The target is a cupin domain-containing protein from Verrucomicrobiota, and the sequence here may be just one domain of it. The binder is a nanobody (VHH), and its site is a patch of β-strands and neighboring loops.

Target sequence: MNTLLSPTEPGHLSLLAPVATTTHGIVSRAVITTPALRLTLFHFAVGQELSEHTSKARAIVQILTGGCRFTVNGTAHELRAGDLLAMPPRAPHSVFATEAFSMLLTQITEPAATETAAPAATAAPSAR

Starting nanobody: QWQLVESGGGLVQAGGSLRLSCTASGFSVSNAIMGWYRQTAGNEREWVAFISREGDTFYADSVKGRFTISRDNAKNTVYLQMNSLKPEDTAVYYCAAIVFVPVGGEYLINNYWGQGTPVTVSS

This is the structural model for those sequences.
């Protein structure tokens, strides 16, 4: 799968192209993929949906054009261009296109939670 | 044609067990996010469990410790093992898939739903 940007070289692109309504379906395109980071551009035709699901990644959604209903942990958020939604790891979410829309999804794989057998890895910062 | 067929629903007494099956055709279950949802009359569908393409499993709080989702790639089938069933688990159970199809440097993403399999848990 070719990505739009190299993970190892500088680059840029415009995500805010004027968008003709996508006539069918949901399309995604990888912008950058590394072991720790995935950046994916999505286009939804009006009325399209992604069923509720989750992942281990921390995720940030930025709506670029149009609008959607984005439901996270059972709470619906009506989003439109310029809005940003943050999702912690393992939060169930679904998406419904209230109009044709595009979004940028940033997924970050964070280091695993602490292990009980690794004191330095299990130490929490002192709350003070 | 891409299809999901659920089976294994039925009537069971409280405290009992039931295993639901969802067999896919047209795509490999290992290349999709596979899930189970349930719906009672007059209510919205709620998610129950799902398994990622990487094999990670996730459960709704109401079923943790009682239900187990699993996948058999050789049979192209996903299962929901339901133990310690309660009357509150009575619902129509649906299998669903989010399938990623590579096309020309992009992915086409499709949602598919099964027809549902009813489960009734009696006291």
């Amino acid at each position: 799968m070719n990505t739009l940007l190299s993970p190892t070289e500088p680059g840029h692109l415009s995500l805010l192209a004027p968008v003709a309504t996508t006539t069918h379906g949901i399309v995604s395109r990888a912008v950058i993929t590394t072991p720790a980071l995935r950046l994916t551009l999505f286009h939804f035709a009006v009325g399209q949906e992604l069923s509720e699901h989750t992942s281990k990644a921390r995720a940030i959604v930025q709506i670029l054009t149009g609008g959607c209903r984005f439901t996270v942990n059972g709470t619906a958020h009506e989003l439109r261009a310029g809005d940003l939604l943050a999702m912690p790891p393992r939060a169930p979410h679904s998406v419904f296109a209230t109009e044709a829309f595009s979004m940028l999804l940033t997924q970050i794989t964070e280091p695993a939670a602490t292990e009980t057998a690794a004191p330095a890895a299990t130490a929490a910062p002192s709350a003070r | 044609q891409w299809q999901l067929v659920e089976s294994g629903g039925g009537l069971v007494q409280a405290g009992g067990s039931l295993r639901l099956s969802c067999t896919a055709s047209g795509f490999s279950v290992s290349n999709a996010i596979m899930g189970w949802y349930r719906q009672t009359a007059g209510n919205e569908r709620e998610w129950v469990a799902f398994i990622s393409r990487e094999g990670d499993t996730f459960y709704a709080d109401s079923v943790k410790g009682r239900f187990t989702i699993s996948r058999d790639n050789a049979k192209n089938t996903v299962y929901l093992q339901m133990n310690s069933l309660k009357p509150e688990d009575t619902a129509v159970y649906y299998c669903a898939a989010i399938v990623f199809v590579p096309v020309g440097g992009e992915y086409l993403i499709n949602n598919y739903w099964g027809q549902g399999t009813p489960v009734t848990v009696s006291s």

The site includes target strand residues I26, V27, S28, R29, F42, E49 and L50, and loop residues S51 to T54, K56, R90 and P92. Numbering runs sequentially along each chain, without an antibody scheme. All structures here are modeled, and all binding outcomes are predicted from them rather than measured. Each trial mutates the baseline, meaning the best nanobody so far.

The first trial is L108I, at a CDR3 leucine that only grazes target I26 and V27. Predicted affinity is essentially unchanged, so the leucine stays. Isoleucine brushes the same residues just as lightly, which suggests that moving the branch point matters little for a side chain so loosely engaged.

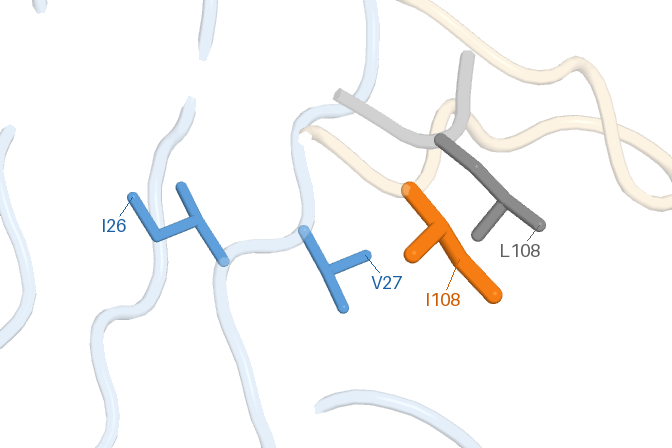
L108I beside target I26 and V27, with the old side chain in gray, the new one in orange and the target residues in blue. These views use one predicted model apiece and draw its polar contacts as dashes; the text goes by what most predictions agree on, which may be fewer bonds.

Next door, I109Y replaces an isoleucine that lies against target I26 and F42 and shares a backbone hydrogen bond with I26. The variant is predicted to bind much more weakly and is dropped. It has no reliable modeled placement, so its contacts are unknown. One possibility is that the tyrosine hydroxyl lacks a partner in this greasy patch.

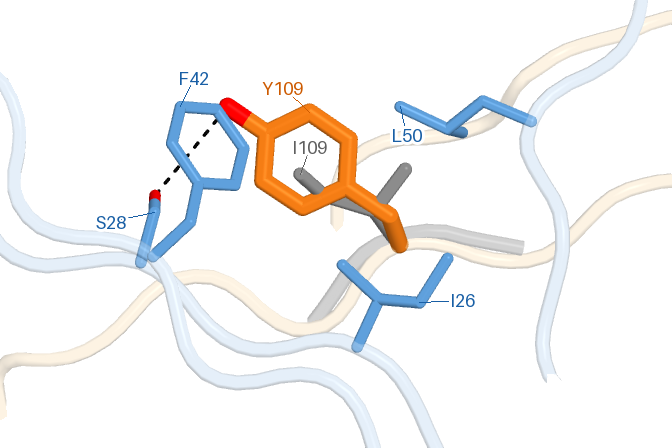
I109Y with target I26, S28, F42 and L50.

I98Y makes the same substitution near the start of CDR3, where isoleucine rests on target L50 and H53. This is predicted to impair binding severely, and I98 remains. The model cannot place the variant with confidence. A long, rigid ring may fit poorly in a space that suits a compact aliphatic group.

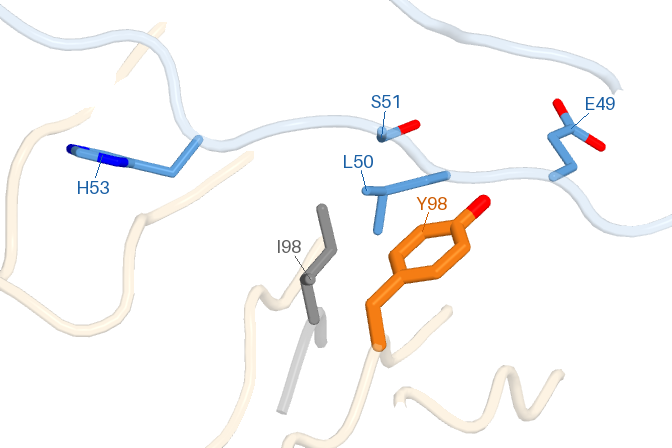
I98Y with target E49, L50, S51 and H53.

I109W returns to the isoleucine that touches target I26 and F42. Predicted affinity stays about level, and the baseline is kept. Tryptophan preserves those contacts and the backbone bond, reaches target L50, and both touches and hydrogen-bonds to S28. Elsewhere, binder L108 settles against target V27, while binder N111 loses its bond to the target E49 backbone, so gains and losses may cancel. Since tryptophan is larger than tyrosine, bulk alone cannot explain the I109Y result.

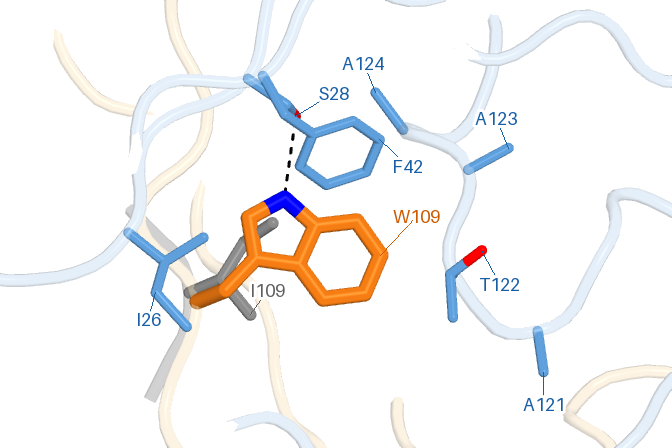
I109W with target I26, S28, F42 and A121 to A124.

N111D puts a charge on a CDR3 asparagine that touches target L50 and hydrogen-bonds to the backbone of E49 and to both the backbone and side chain of S51. The variant is predicted to bind about as tightly as the baseline and is not adopted. Aspartate gives up the E49 and L50 contacts but sits against S51 and keeps the bonds to it. Its similar shape seems sufficient in this arrangement of the complex.

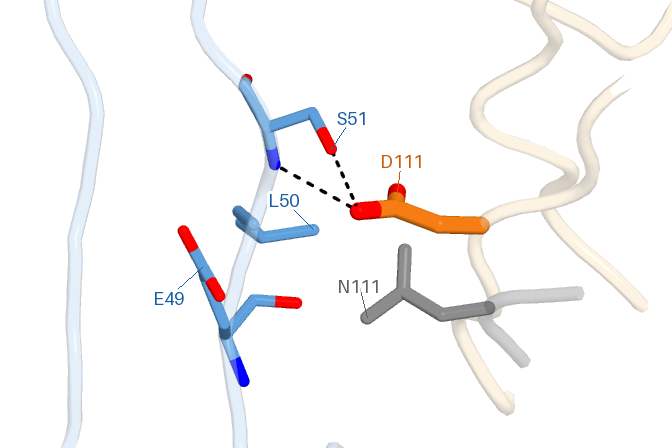
N111D with target E49, L50 and S51.

Over in CDR2, D56R reverses the charge of an aspartate that lies against target K56 and forms a salt bridge with it. Predicted affinity is far lower, so the aspartate stays. No dependable bound structure emerges, but the likely cause is that attraction to the lysine has become repulsion, with a much longer side chain to accommodate as well.

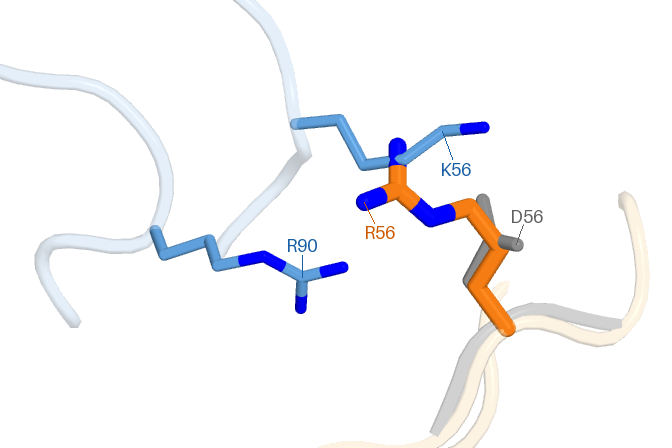
D56R overlaid on the baseline pose, with target K56 and R90.

N111F puts an aromatic ring in place of the asparagine that bonds to target E49 and S51. The mutation is predicted to impair binding greatly and is discarded. How this variant would sit is uncertain. A phenyl ring cannot replace the amide's hydrogen bonds, and it may cover polar target groups while leaving them without partners.

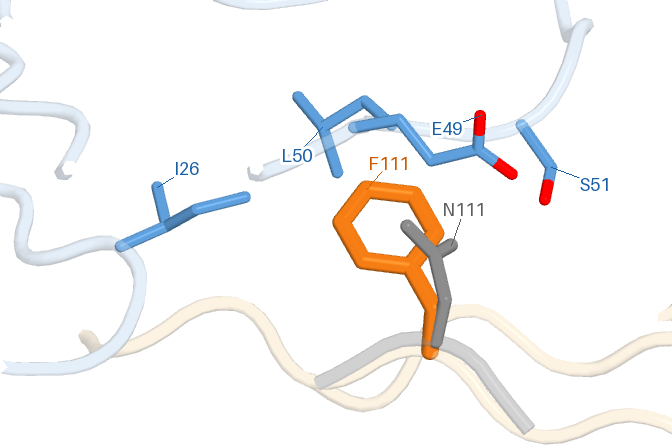
N111F superimposed on the baseline pose, with target I26, E49, L50 and S51.

F58R changes a CDR2 phenylalanine that lies across target T54, S55, K56 and R90. The variant is predicted to bind more weakly, and the baseline stands. Its position is too uncertain to read contacts from, though an arginine would plausibly be repelled by the target's nearby lysine and arginine.

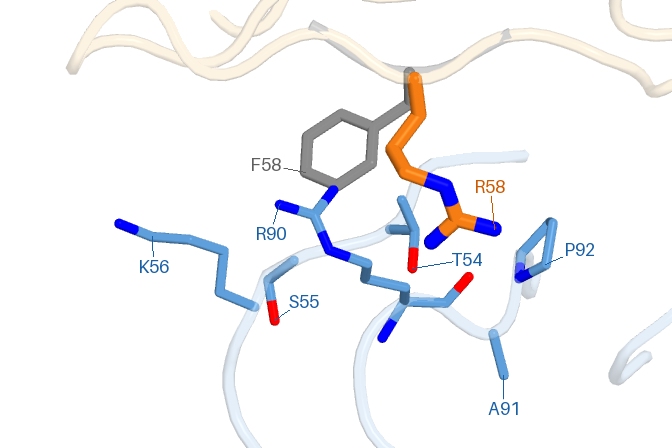
F58R laid onto the baseline pose, with target T54 to K56 and R90 to P92.

I98H swaps the isoleucine against target L50 and H53 for a polar ring smaller than tyrosine's. Predicted affinity falls sharply, and the mutation is rejected. Again there is no trustworthy complex to inspect. Together with I98Y, this suggests that the spot prefers a nonpolar, branched side chain to a flat ring bearing polar atoms, although shape and polarity cannot be separated here.

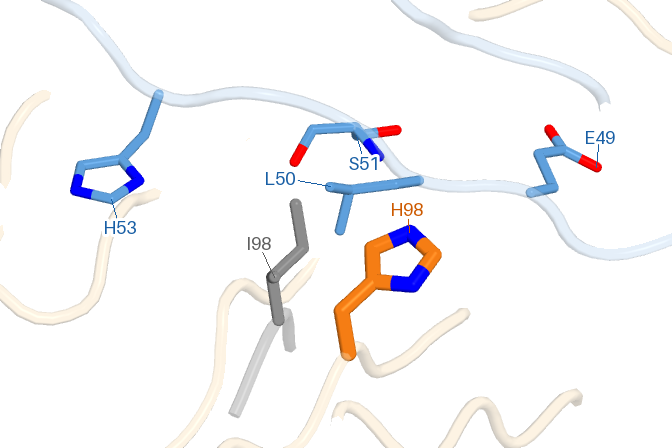
I98H with target E49, L50, S51 and H53.

Y107K alters a CDR3 tyrosine that touches target M1 and pairs its backbone with that of target S28. There is no appreciable change in predicted affinity, so tyrosine is retained. The nanobody shifts, losing the M1 contact and the bond from its N111 to target E49, but the backbone bond to S28 survives. This position probably contributes mainly through its main chain.

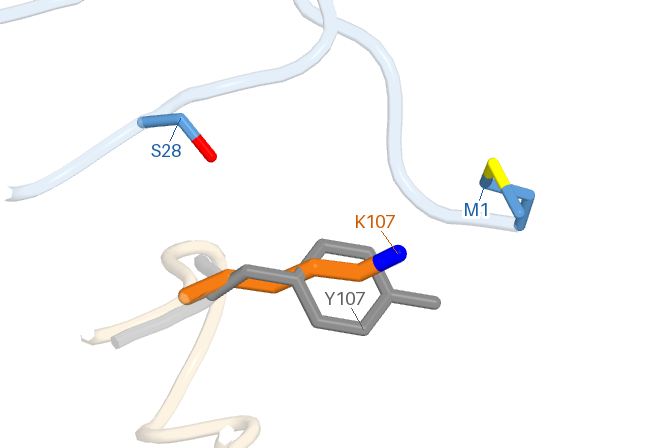
Y107K with target M1 and S28.

D56Q replaces the aspartate paired with target K56 by a longer, neutral amide. This one is predicted to bind more weakly and is set aside. The binder moves on the target, and glutamine makes only glancing contact with K56. Losing the salt bridge with nothing in its place is the likely cost.

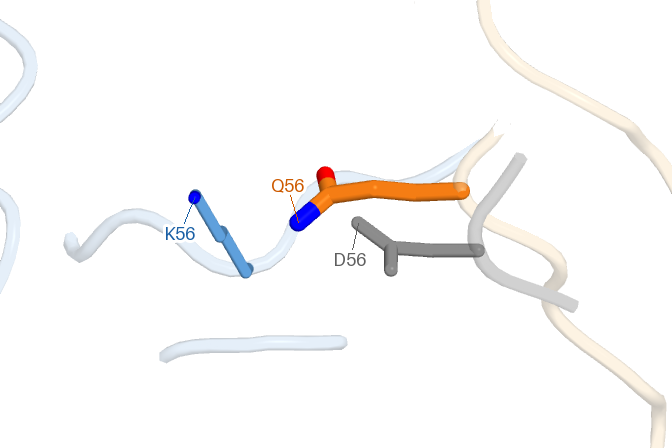
D56Q with target K56.

N111L exchanges the asparagine that touches target L50 and bonds to E49 and S51 for a hydrophobic residue of similar size. Predicted affinity is much lower, and asparagine stays. The variant's placement is unresolved. Because leucine fares as badly as phenylalanine, the missing hydrogen bonds look like a better explanation than size alone.

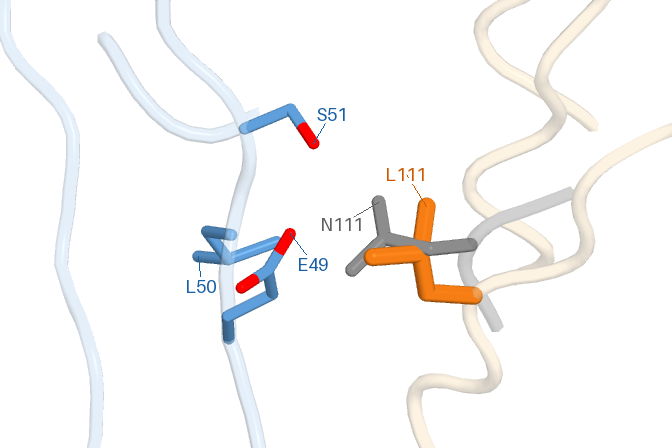
N111L with target E49, L50 and S51.

F58D puts a short acid in place of the phenylalanine spanning target T54, S55, K56 and R90. The variant is predicted to bind much more tightly and becomes the baseline. Aspartate forms a salt bridge with R90 and sits against T54, hydrogen-bonding to it. The nanobody also shifts: its framework Y37 gains a hydrogen bond to target S51, its W47 reaches target T54, and its N111 now rests against target E49 instead of bonding to that backbone. Charge complementarity would explain why aspartate helps where arginine hurts, though the adjusted fit may contribute too.

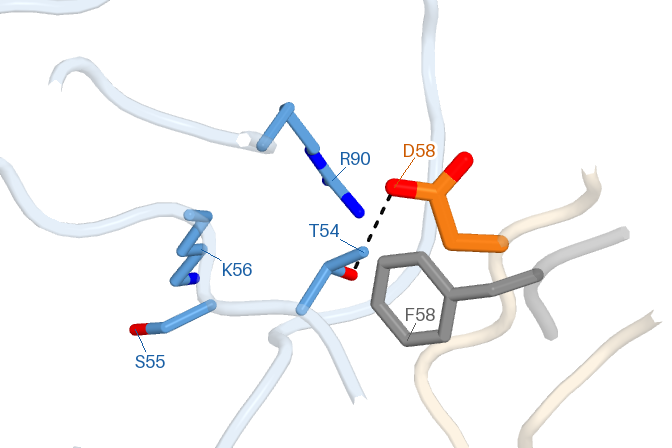
F58D with target T54, S55, K56 and R90.

With F58D carried forward, I33Y changes a CDR1 isoleucine that contacts target H53. The mutation is predicted to improve binding, making I33Y+F58D the baseline. Tyrosine touches the same histidine and gains no new partner, so the contacts alone do not explain the result. Its ring may simply offer the imidazole a broader surface.

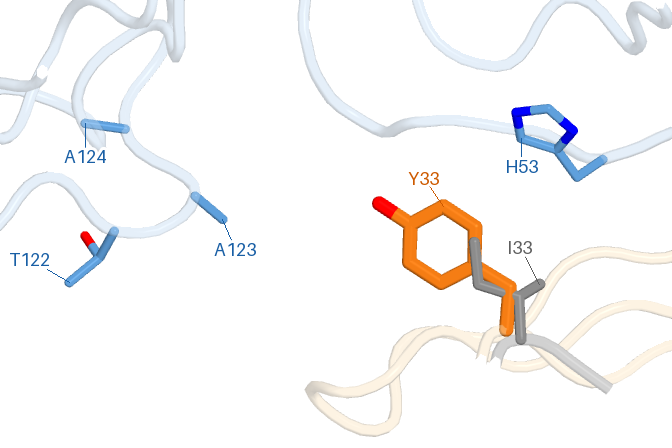
I33Y with target H53 and T122 to A124.

N111D is now tried on this baseline, where the asparagine lies against target E49, L50 and S51 and hydrogen-bonds to S51. This time predicted affinity is far lower, and N111 is kept. Aspartate holds on to S51 but places its negative charge close to E49. Binder W113 also loses a hydrogen bond to target E49, and binder Y37 loses its hold on target S51. The shifted interface appears to expose a repulsion that was absent earlier, so a mutation that is neutral in one background can be costly in another.

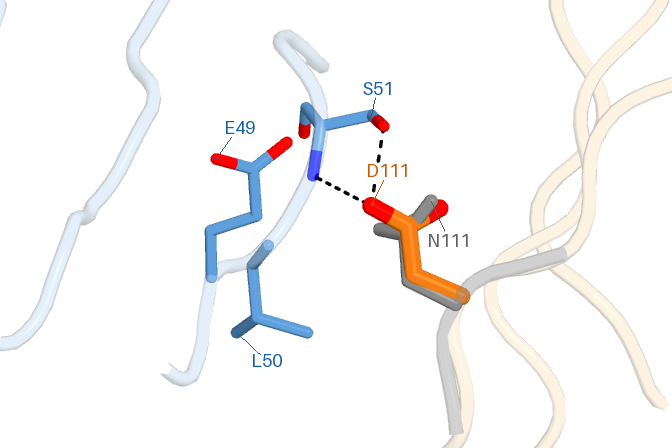
N111D in the I33Y+F58D background, with target E49, L50 and S51.

N111H offers a polar ring in place of the same asparagine, nestled against target E49, L50 and S51. It is predicted to impair binding heavily and is not kept. Histidine still touches S51 and hydrogen-bonds to it, but the bond to the S51 backbone is gone. Binder I98 also parts from target H53, and binder W113 loses its bond to target E49. Polarity alone is apparently insufficient without the right geometry.

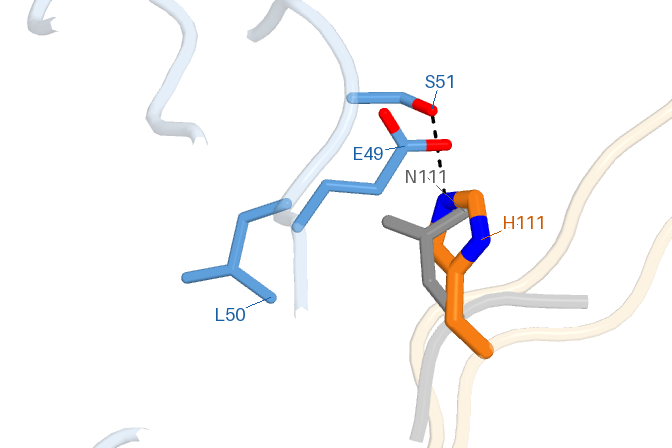
N111H with target E49, L50 and S51.

E106D shortens a CDR3 glutamate that leans on target V27 and R29. Predicted affinity hardly moves, so glutamate remains. Aspartate keeps the V27 contact and forms a salt bridge with R29. The new ion pair may only repay the cost of stripping water from its charges and the packing it replaces.

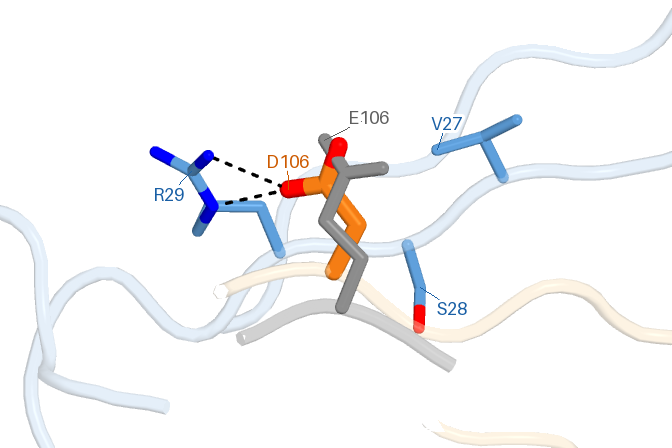
E106D with target V27, S28 and R29.

D56N removes the charge from the aspartate paired with target K56 while preserving its shape. The variant is predicted to bind about as well as the baseline, which stays in place. Asparagine remains against K56 and makes a hydrogen bond in place of the salt bridge. A short polar partner may therefore be enough, with glutamine being too long. That comparison is tentative, since D56Q is tested without the nearby acid at binder position 58.

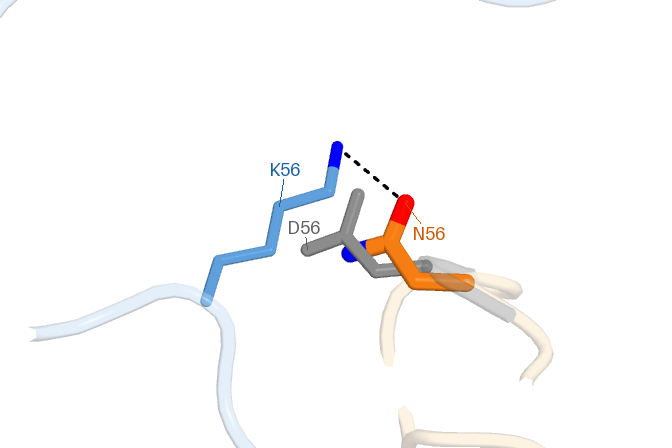
D56N with target K56.

The best design overall is I33Y+F58D. It has a confidently modeled interface and is predicted to bind much more tightly than the starting nanobody.

Final nanobody: QWQLVESGGGLVQAGGSLRLSCTASGFSVSNAYMGWYRQTAGNEREWVAFISREGDTDYADSVKGRFTISRDNAKNTVYLQMNSLKPEDTAVYYCAAIVFVPVGGEYLINNYWGQGTPVTVSS

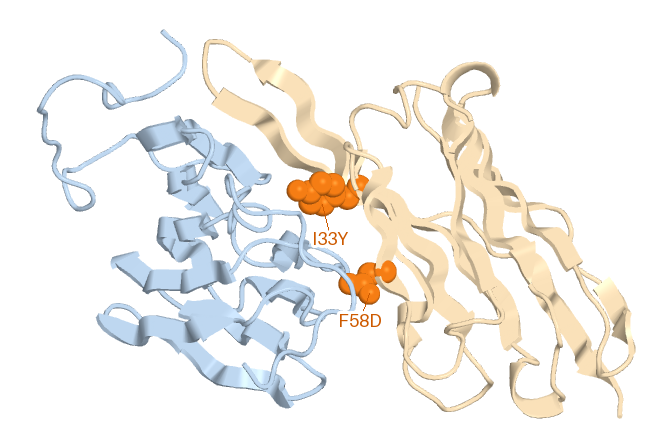
The whole final complex, with the target in pale blue, the binder in pale orange, and binder Y33 and D58 as orange spheres.

For this target, the predictions favor a CDR2 that meets the basic patch with short acidic or polar side chains. Aspartate at binder position 58, engaging target T54 and R90, gives the largest predicted gain, and position 56 can then serve target K56 with either aspartate or asparagine. Around target H53, they favor tyrosine at binder position 33 and isoleucine at 98. Binder Y37, W47 and F50 line the same target loop and W113 bonds to target E49, though no alternatives are tested at these positions.

In CDR3, the modeled interface relies on backbone bonds from binder positions 107 and 109 to target S28 and I26, with isoleucine or tryptophan at 109 covering target I26 and F42. Position 111 is best left as asparagine, a small, neutral hydrogen-bonding partner for target S51, while positions 106 to 108 tolerate the substitutions tried. On the binder, the predictions argue against arginine at 56 or 58, glutamine at 56, polar rings at 98, tyrosine at 109, and hydrophobic or ring-shaped residues at 111. They also disfavor an acid at 111 once that position sits against target E49.